# Antibody mutations at a loop of a metal-transporting ATPase

A proline in a short loop was the most distinctive residue of this site, with a helix on one side and a strand on the other, both bearing glutamates. The target was a sequence, possibly a single domain, from a lead, cadmium, zinc and mercury transporting ATPase of Gammaproteobacteria, and the binder was an antibody Fv. All structures and binding effects were computed and would need experiments to confirm them.

Target sequence: MSQTIDLTLDGLSCGHCVKRVKESLEQRPDVELADVTVTEAHVTGTASADALIETIKQAGYGATLSHPRLNR

Starting antibody: VH: EVQLVESGGGLVQPGGSLRLSCAASGFTLSTYWMHWVRQAPGKGLEWVAKIYADWGIIYYADSVKGRFTISADTSKNTAYLQMNSLRAEDTAVYYCSRTNYLGGTRALDYWGQGTLVTVSS VL: DIQMTQSPSSLSASVGDRVTITCRASQDIDDRLAWYQQKPGKAPKLLIYSADTLQSGVPSRFSGSRSGTDFTLTISSLQPEDFATYYCQQGRASPRVTFGQGTKVEIK

Numbering ran sequentially along each chain, without a standard antibody scheme. The starting antibody served as the first lead.

## Heavy-chain W55G

Heavy-chain Trp55, in CDR-H2, lay against the target's loop residues Arg28, Pro29 and Asp30. Replacing it with glycine sharply weakened predicted affinity, and the mutation was dropped. The variant had no reliable binding pose. Glycine has no side chain, so the likely cause was loss of the broad ring that had covered the loop.

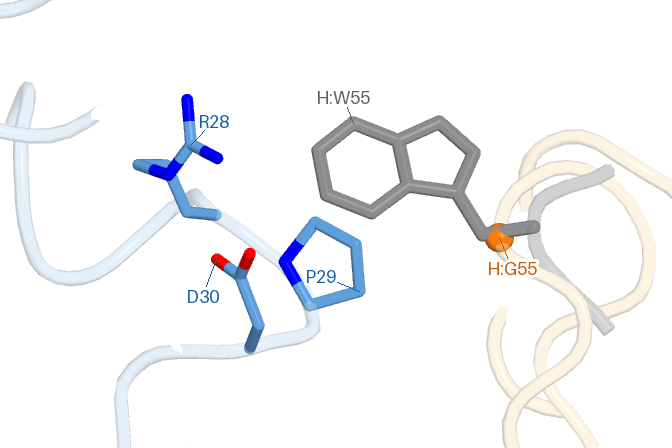
Heavy-chain W55G overlaid on the lead's pose, with the old side chain in gray, the new residue in orange and target Arg28, Pro29 and Asp30 in blue. Here and below, any dashes link polar atoms that lie close in one sampled model; a bond that most other predictions lack is treated as absent in the text.

## Heavy-chain T99E

Heavy-chain Thr99, in CDR-H3, made no persistent contact with the target. The T99E variant outperformed the current lead in predicted binding and replaced it. Glu99 made no lasting contact either, so the interface offered no direct explanation, although an effect on the shape of CDR-H3 was possible.

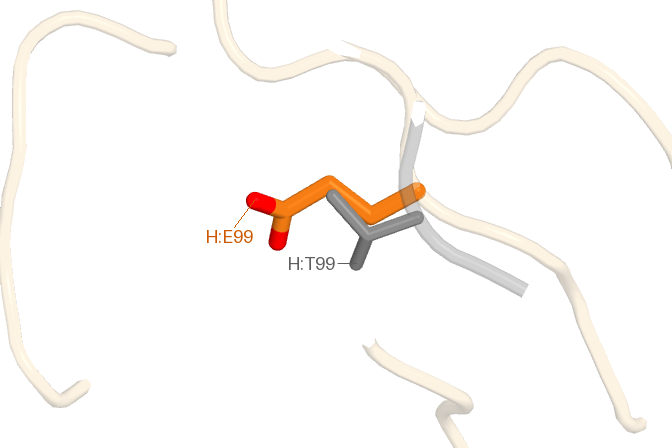
Heavy-chain T99E, with no target residue near enough to be drawn.

## Heavy-chain Y59N and light-chain R92G

In the current lead, heavy-chain Tyr59 in CDR-H2 hydrogen-bonded to target Glu32. Light-chain Arg92, in CDR-L3, rested on target Leu33 and formed a salt bridge with Asp35. Together, Y59N and R92G disfavored binding in the prediction and were not kept.

Asn59 had no regular target contact, and Gly92 only grazed Glu32 and Leu33. The shorter residues probably could not reach the target's acidic groups, but their separate costs were unknown.

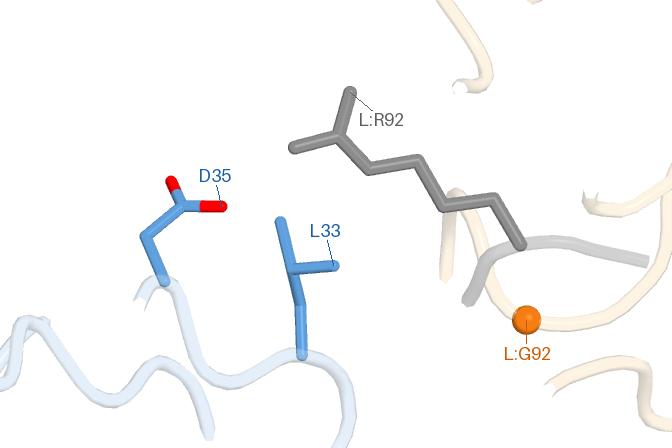
Light-chain R92G beside target Leu33 and Asp35.

## Heavy-chain A53L and light-chain R32G

Heavy-chain Ala53, in CDR-H2, had no consistent target contact. Light-chain Arg32, in CDR-L1, formed a salt bridge with target Glu26 but also sat near the positively charged Lys22. With both mutations made, binding was expected to be better, and this design became the lead.

Neither new residue engaged the target, but nearby light-chain residues did. Asp30 gained a salt bridge with target Lys22, while Arg92 paired with Glu26 and hydrogen-bonded to the backbone of Ala34. Removing Arg32 may have eased repulsion and let its neighbors take over, though a contribution from Leu53 could not be excluded.

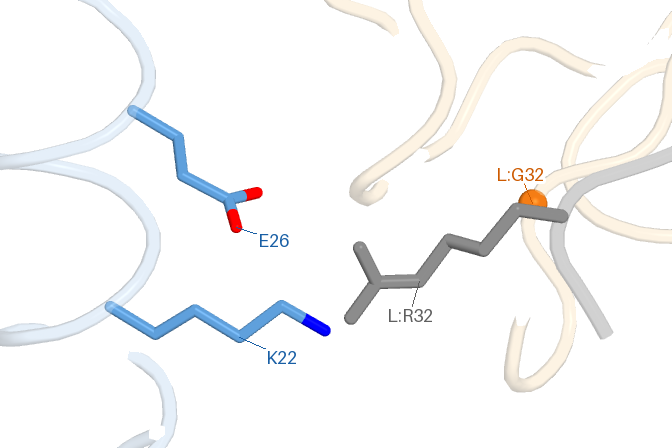
Light-chain R32G beside target Lys22 and Glu26.

## Light-chain D30S and S94G

Light-chain Asp30 held the salt bridge to target Lys22. Light-chain Ser94, in CDR-L3, lay against target Glu32 and shared a backbone-to-backbone hydrogen bond with it. The pair of mutations greatly lowered predicted affinity and was set aside.

No dependable pose emerged. Serine lacked the charge for a salt bridge, and glycine, while still capable of backbone hydrogen bonds, may have made CDR-L3 too flexible. Either change could have been responsible.

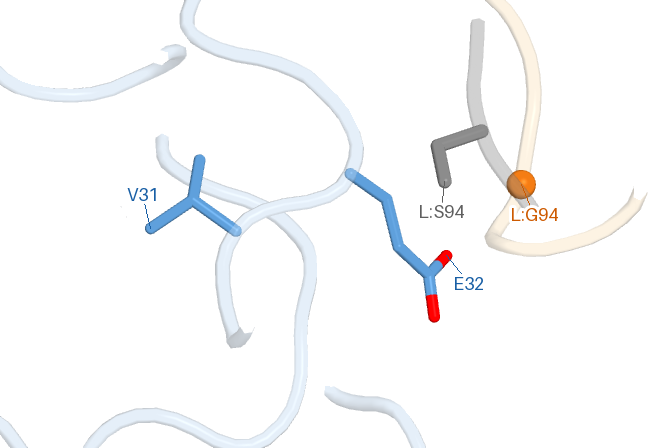
Light-chain S94G beside target Val31 and Glu32.

## Heavy-chain W55Y and A107L, light-chain S94L and P95K

Heavy-chain Trp55 covered target Arg28, Pro29 and Asp30, while heavy-chain Ala107 in CDR-H3 had no stable contact. Light-chain Ser94 and Pro95 both touched target Glu32, the serine also through its backbone hydrogen bond. The variant surpassed the current lead in modelled binding, and all four mutations were carried forward.

Tyr55 kept an aromatic ring on target Pro29 and Asp30, and Leu107 did not engage the target. Leu94 lay against Glu32 without the backbone bond, while Lys95 formed a salt bridge with Glu32 and a hydrogen bond to target Ser2. Light-chain Asp30 lost its salt bridge, and light-chain Arg92 let go of target Leu33 and Ala34, so those contacts appeared dispensable here. The new lysine's charge pairing was a plausible source of the gain, but no design isolated it.

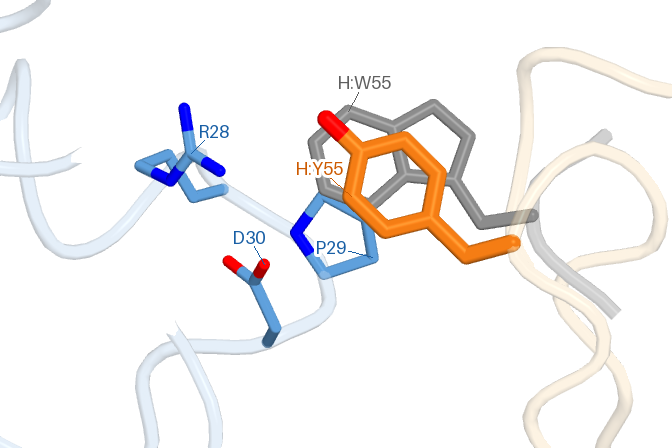
Heavy-chain W55Y beside target Arg28, Pro29 and Asp30.

## Heavy-chain Y52F

Heavy-chain Tyr52, in CDR-H2, pressed against target Pro29. Y52F had an essentially neutral influence on predicted binding, and the lead kept its tyrosine. Phe52 made the same contact, suggesting that the hydroxyl added little. Aromatic faces suit proline, whose ring hydrogens interact favorably with their electrons.

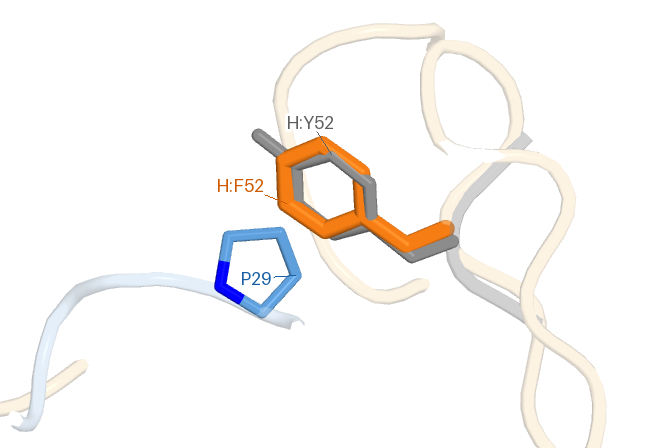
Heavy-chain Y52F beside target Pro29.

## Heavy-chain G103L and R106A

In CDR-H3, heavy-chain Gly103 brushed target Glu23, and heavy-chain Arg106 hydrogen-bonded to the backbone of target Glu26, Val31 and Glu32. With G103L and R106A, binding was predicted to be far poorer, and both were discarded.

The complex had no well-defined pose. Arginine can donate hydrogen bonds to several backbone carbonyls at once, which an alanine side chain cannot do. Leucine may also have crowded the helix or strained CDR-H3.

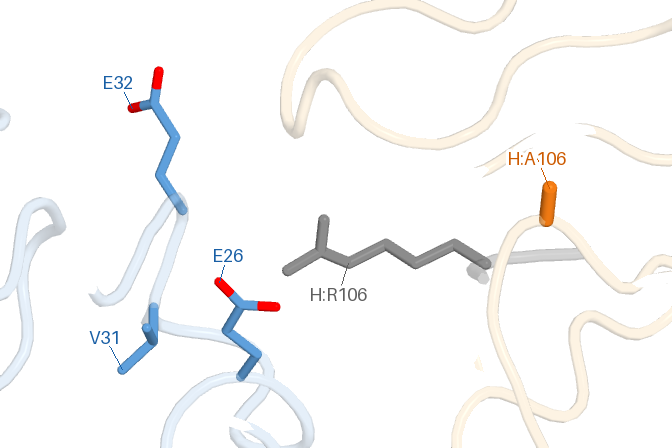
Heavy-chain R106A overlaid on the lead's pose, with target Glu26, Val31 and Glu32.

## Heavy-chain Y55V

Heavy-chain Tyr55 rested on target Pro29 and Asp30. Valine here weakened computed affinity substantially and was not adopted.

Val55 touched only Pro29, and the pose shifted. On the heavy chain, Thr28 gained a hydrogen bond to target Gln58, and Thr31 and Trp33 gained bonds to Gln27. However, Ile57 left target Asp30, Tyr101 lost its bond to Glu26, and Arg106 lost its bond to the Val31 backbone. A small branched side chain apparently could not hold the loop as a ring had, even though it was hydrophobic.

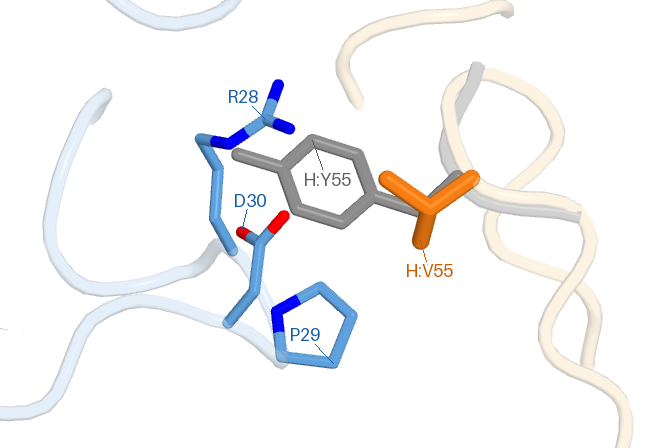
Heavy-chain Y55V with the lead overlaid on the variant's pose, beside target Arg28, Pro29 and Asp30.

## Heavy-chain Y55V and Y101P

Heavy-chain Tyr55 contacted target Pro29 and Asp30. Heavy-chain Tyr101, in CDR-H3, lay along the target helix at Glu23, Glu26 and Gln27, and hydrogen-bonded to Glu26. The double variant fell far short of the current lead in predicted binding and was dropped.

It yielded no trustworthy pose. Proline removed the aromatic ring and hydroxyl and would have constrained the backbone, but Y55V had already been costly alone, so the effect of Y101P was unclear.

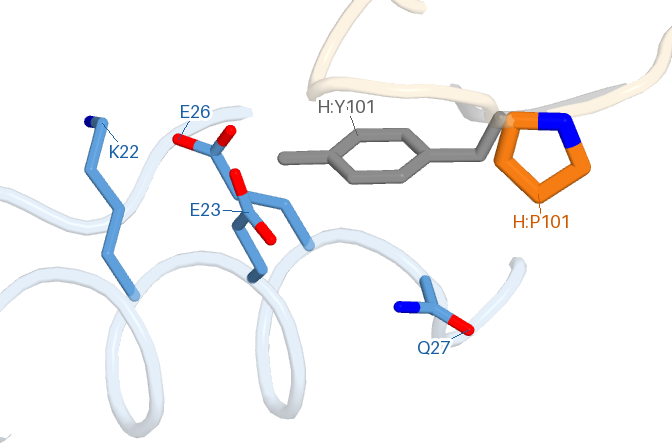
Heavy-chain Y101P overlaid on the lead's pose, with target Lys22, Glu23, Glu26 and Gln27.

## Heavy-chain Y52T and R106G, light-chain R92E and L94G

Heavy-chain Tyr52 touched target Pro29, and heavy-chain Arg106 bonded to the target backbone. Light-chain Arg92 paired with target Glu26 close to Lys22, and light-chain Leu94 leaned on Glu32. These four mutations strongly disfavored modelled binding, and none was retained.

The pose became uncertain. Glu92 might have suited Lys22 but would have repelled Glu26, and the other changes stripped away packing and hydrogen bonds. No single mutation could be blamed.

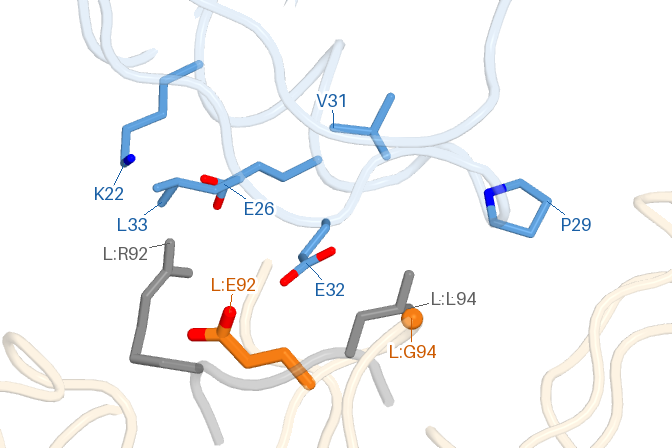
Light-chain R92E and L94G overlaid on the lead's pose, with target Lys22, Glu26, Pro29, Val31, Glu32 and Leu33.

## Heavy-chain Y101W and light-chain L94E

Heavy-chain Tyr101 lay on the target helix and bonded to Glu26, while light-chain Leu94 contacted target Glu32. With both replaced, binding was expected to be much poorer, and the lead stood.

No convincing pose was found. Tryptophan remained aromatic but was bulkier and lacked the hydroxyl, and Glu94 would have put a negative charge beside Glu32. Either mismatch could have accounted for the loss.

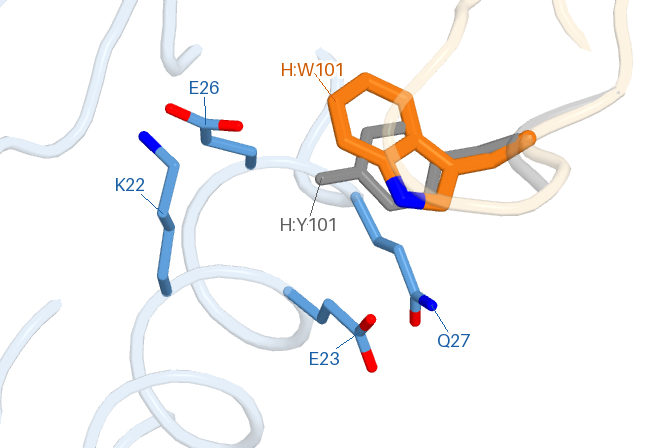
Heavy-chain Y101W beside target Lys22, Glu23, Glu26 and Gln27.

## Heavy-chain Y52N and Y101A

Heavy-chain Tyr52 met the target loop at Pro29, and heavy-chain Tyr101 met the helix at Glu23, Glu26 and Gln27. Changing both markedly reduced predicted affinity, and the design was abandoned. It had no settled pose, probably because neither small residue could replace a ring, although the two effects were not separable.

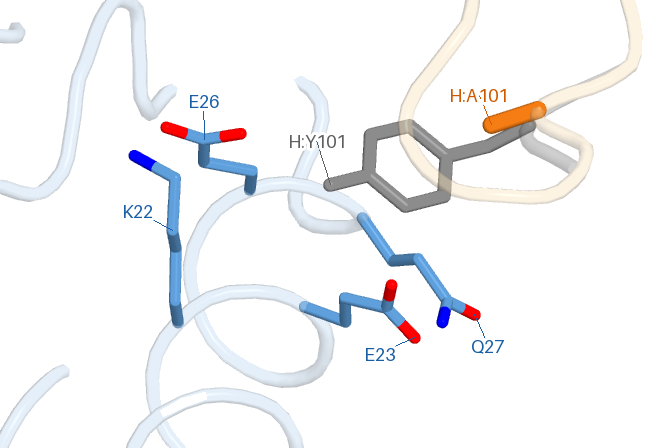
Heavy-chain Y101A overlaid on the lead's pose, with target Lys22, Glu23, Glu26 and Gln27.

## Heavy-chain W33D

Heavy-chain Trp33, in CDR-H1, was another of the rings around target Pro29. The W33D variant badly underperformed the current lead in computed binding and was not kept. Its placement on the target was unreliable. Aspartate offered the proline little nonpolar surface and may have been repelled by the site's acidic residues.

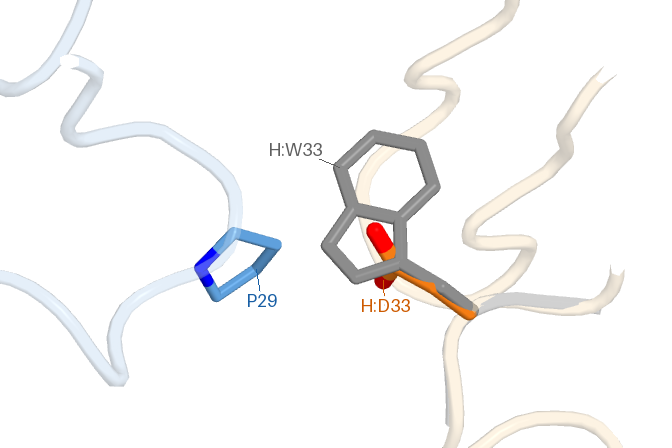
Heavy-chain W33D overlaid on the lead's pose, with target Pro29.

## Heavy-chain Y55R

Heavy-chain Tyr55 covered target Pro29 and Asp30. Arginine at this position disfavored predicted binding, though less severely than valine had, and the tyrosine stayed. Arg55 lost the packing and sat near target Arg28 without forming a salt bridge to Asp30. Loss of the ring and repulsion between like charges probably both contributed.

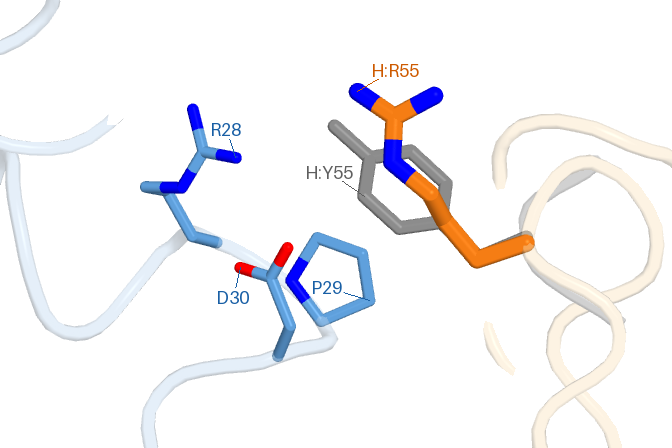
Heavy-chain Y55R beside target Arg28, Pro29 and Asp30.

## Heavy-chain R106Y

Heavy-chain Arg106 bonded to the backbone of target Glu26, Val31 and Glu32. With tyrosine in its place, binding was predicted to be far poorer, so the arginine remained. The variant lacked a credible pose. This single mutation isolated the position and suggested that bulk and a lone hydroxyl could not replace arginine's charged, hydrogen-bond-donating group.

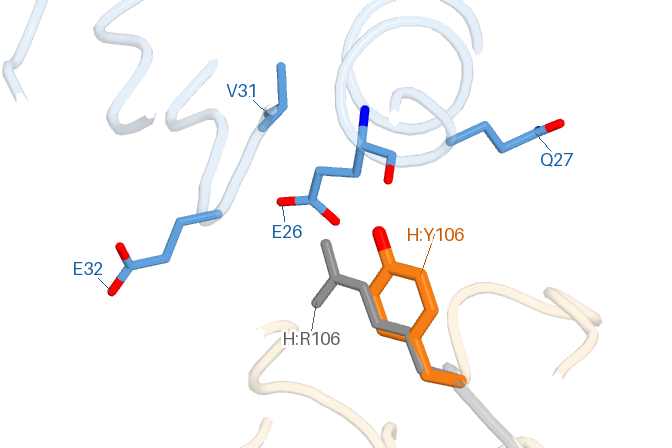
Heavy-chain R106Y overlaid on the lead's pose, with target Glu26, Gln27, Val31 and Glu32.

## Heavy-chain I57V, G103Y and R106Q, light-chain K95H

On the heavy chain, Ile57 in CDR-H2 touched target Pro29 and Asp30, Gly103 skimmed Glu23, and Arg106 held the target backbone. Light-chain Lys95 engaged target Ser2 and Glu32. The combination greatly weakened predicted affinity and was not carried forward.

No pose could be assigned with confidence. Glutamine and histidine were shorter and largely uncharged replacements, valine offered less surface, and tyrosine may have crowded the helix. The result matched the other Arg106 replacements but could not be pinned on that position.

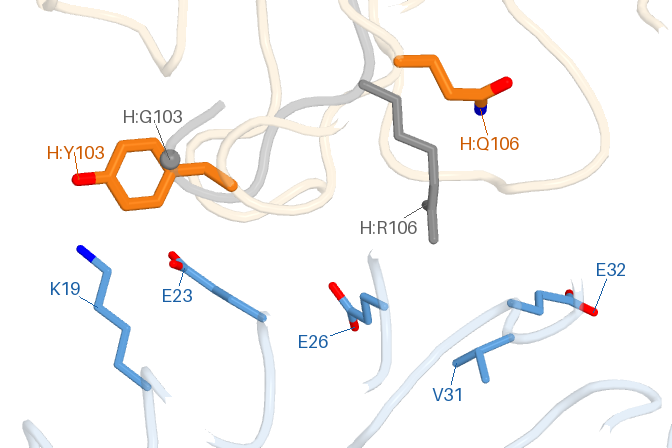
Heavy-chain G103Y and R106Q overlaid on the lead's pose, with target Lys19, Glu23, Glu26, Val31 and Glu32.

## What the target wants from a binder

The best design carried heavy-chain A53L, W55Y, T99E and A107L with light-chain R32G, S94L and P95K. Its predicted binding was far better than that of the starting antibody, and its interface was modelled with confidence.

Final antibody: VH: EVQLVESGGGLVQPGGSLRLSCAASGFTLSTYWMHWVRQAPGKGLEWVAKIYLDYGIIYYADSVKGRFTISADTSKNTAYLQMNSLRAEDTAVYYCSRENYLGGTRLLDYWGQGTLVTVSS VL: DIQMTQSPSSLSASVGDRVTITCRASQDIDDGLAWYQQKPGKAPKLLIYSADTLQSGVPSRFSGSRSGTDFTLTISSLQPEDFATYYCQQGRALKRVTFGQGTKVEIK

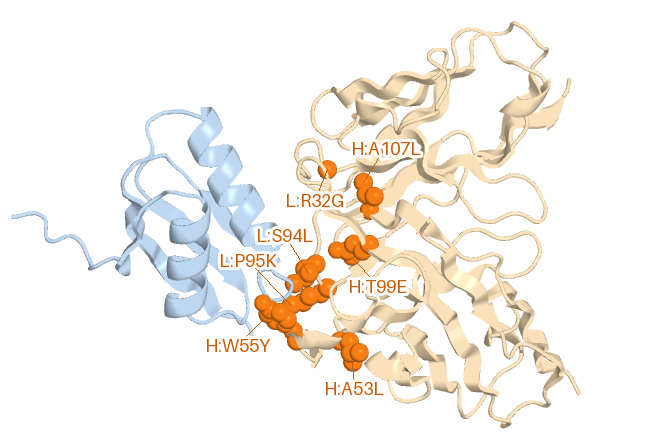
The whole final complex, with the target in pale blue, the antibody in pale orange and side chains that differ from the start as orange spheres.

The predictions favored a largely aromatic cradle for target Pro29, built from heavy-chain Trp33, a tyrosine or phenylalanine at 52, a tyrosine or tryptophan at 55, and Ile57. They also favored heavy-chain Arg106 against the backbone of target Glu26, Val31 and Glu32. Heavy-chain Tyr101 on the helix looked worth keeping, although it was never changed alone.

On the light chain, the favored arrangement paired Arg92 with target Glu26 and Lys95 with Glu32, with Leu94 packed alongside and glycine in place of Arg32. That evidence came from combined mutations. Heavy-chain Glu99 helped for reasons the contacts did not reveal.

The predictions argued against small or charged replacements for the rings around Pro29, a positive charge beside target Arg28, and any of the tested substitutes for heavy-chain Arg106. More tentatively, they disfavored bulk at heavy-chain 103, glycine at light-chain 94, and acidic side chains facing target Glu26 or Glu32.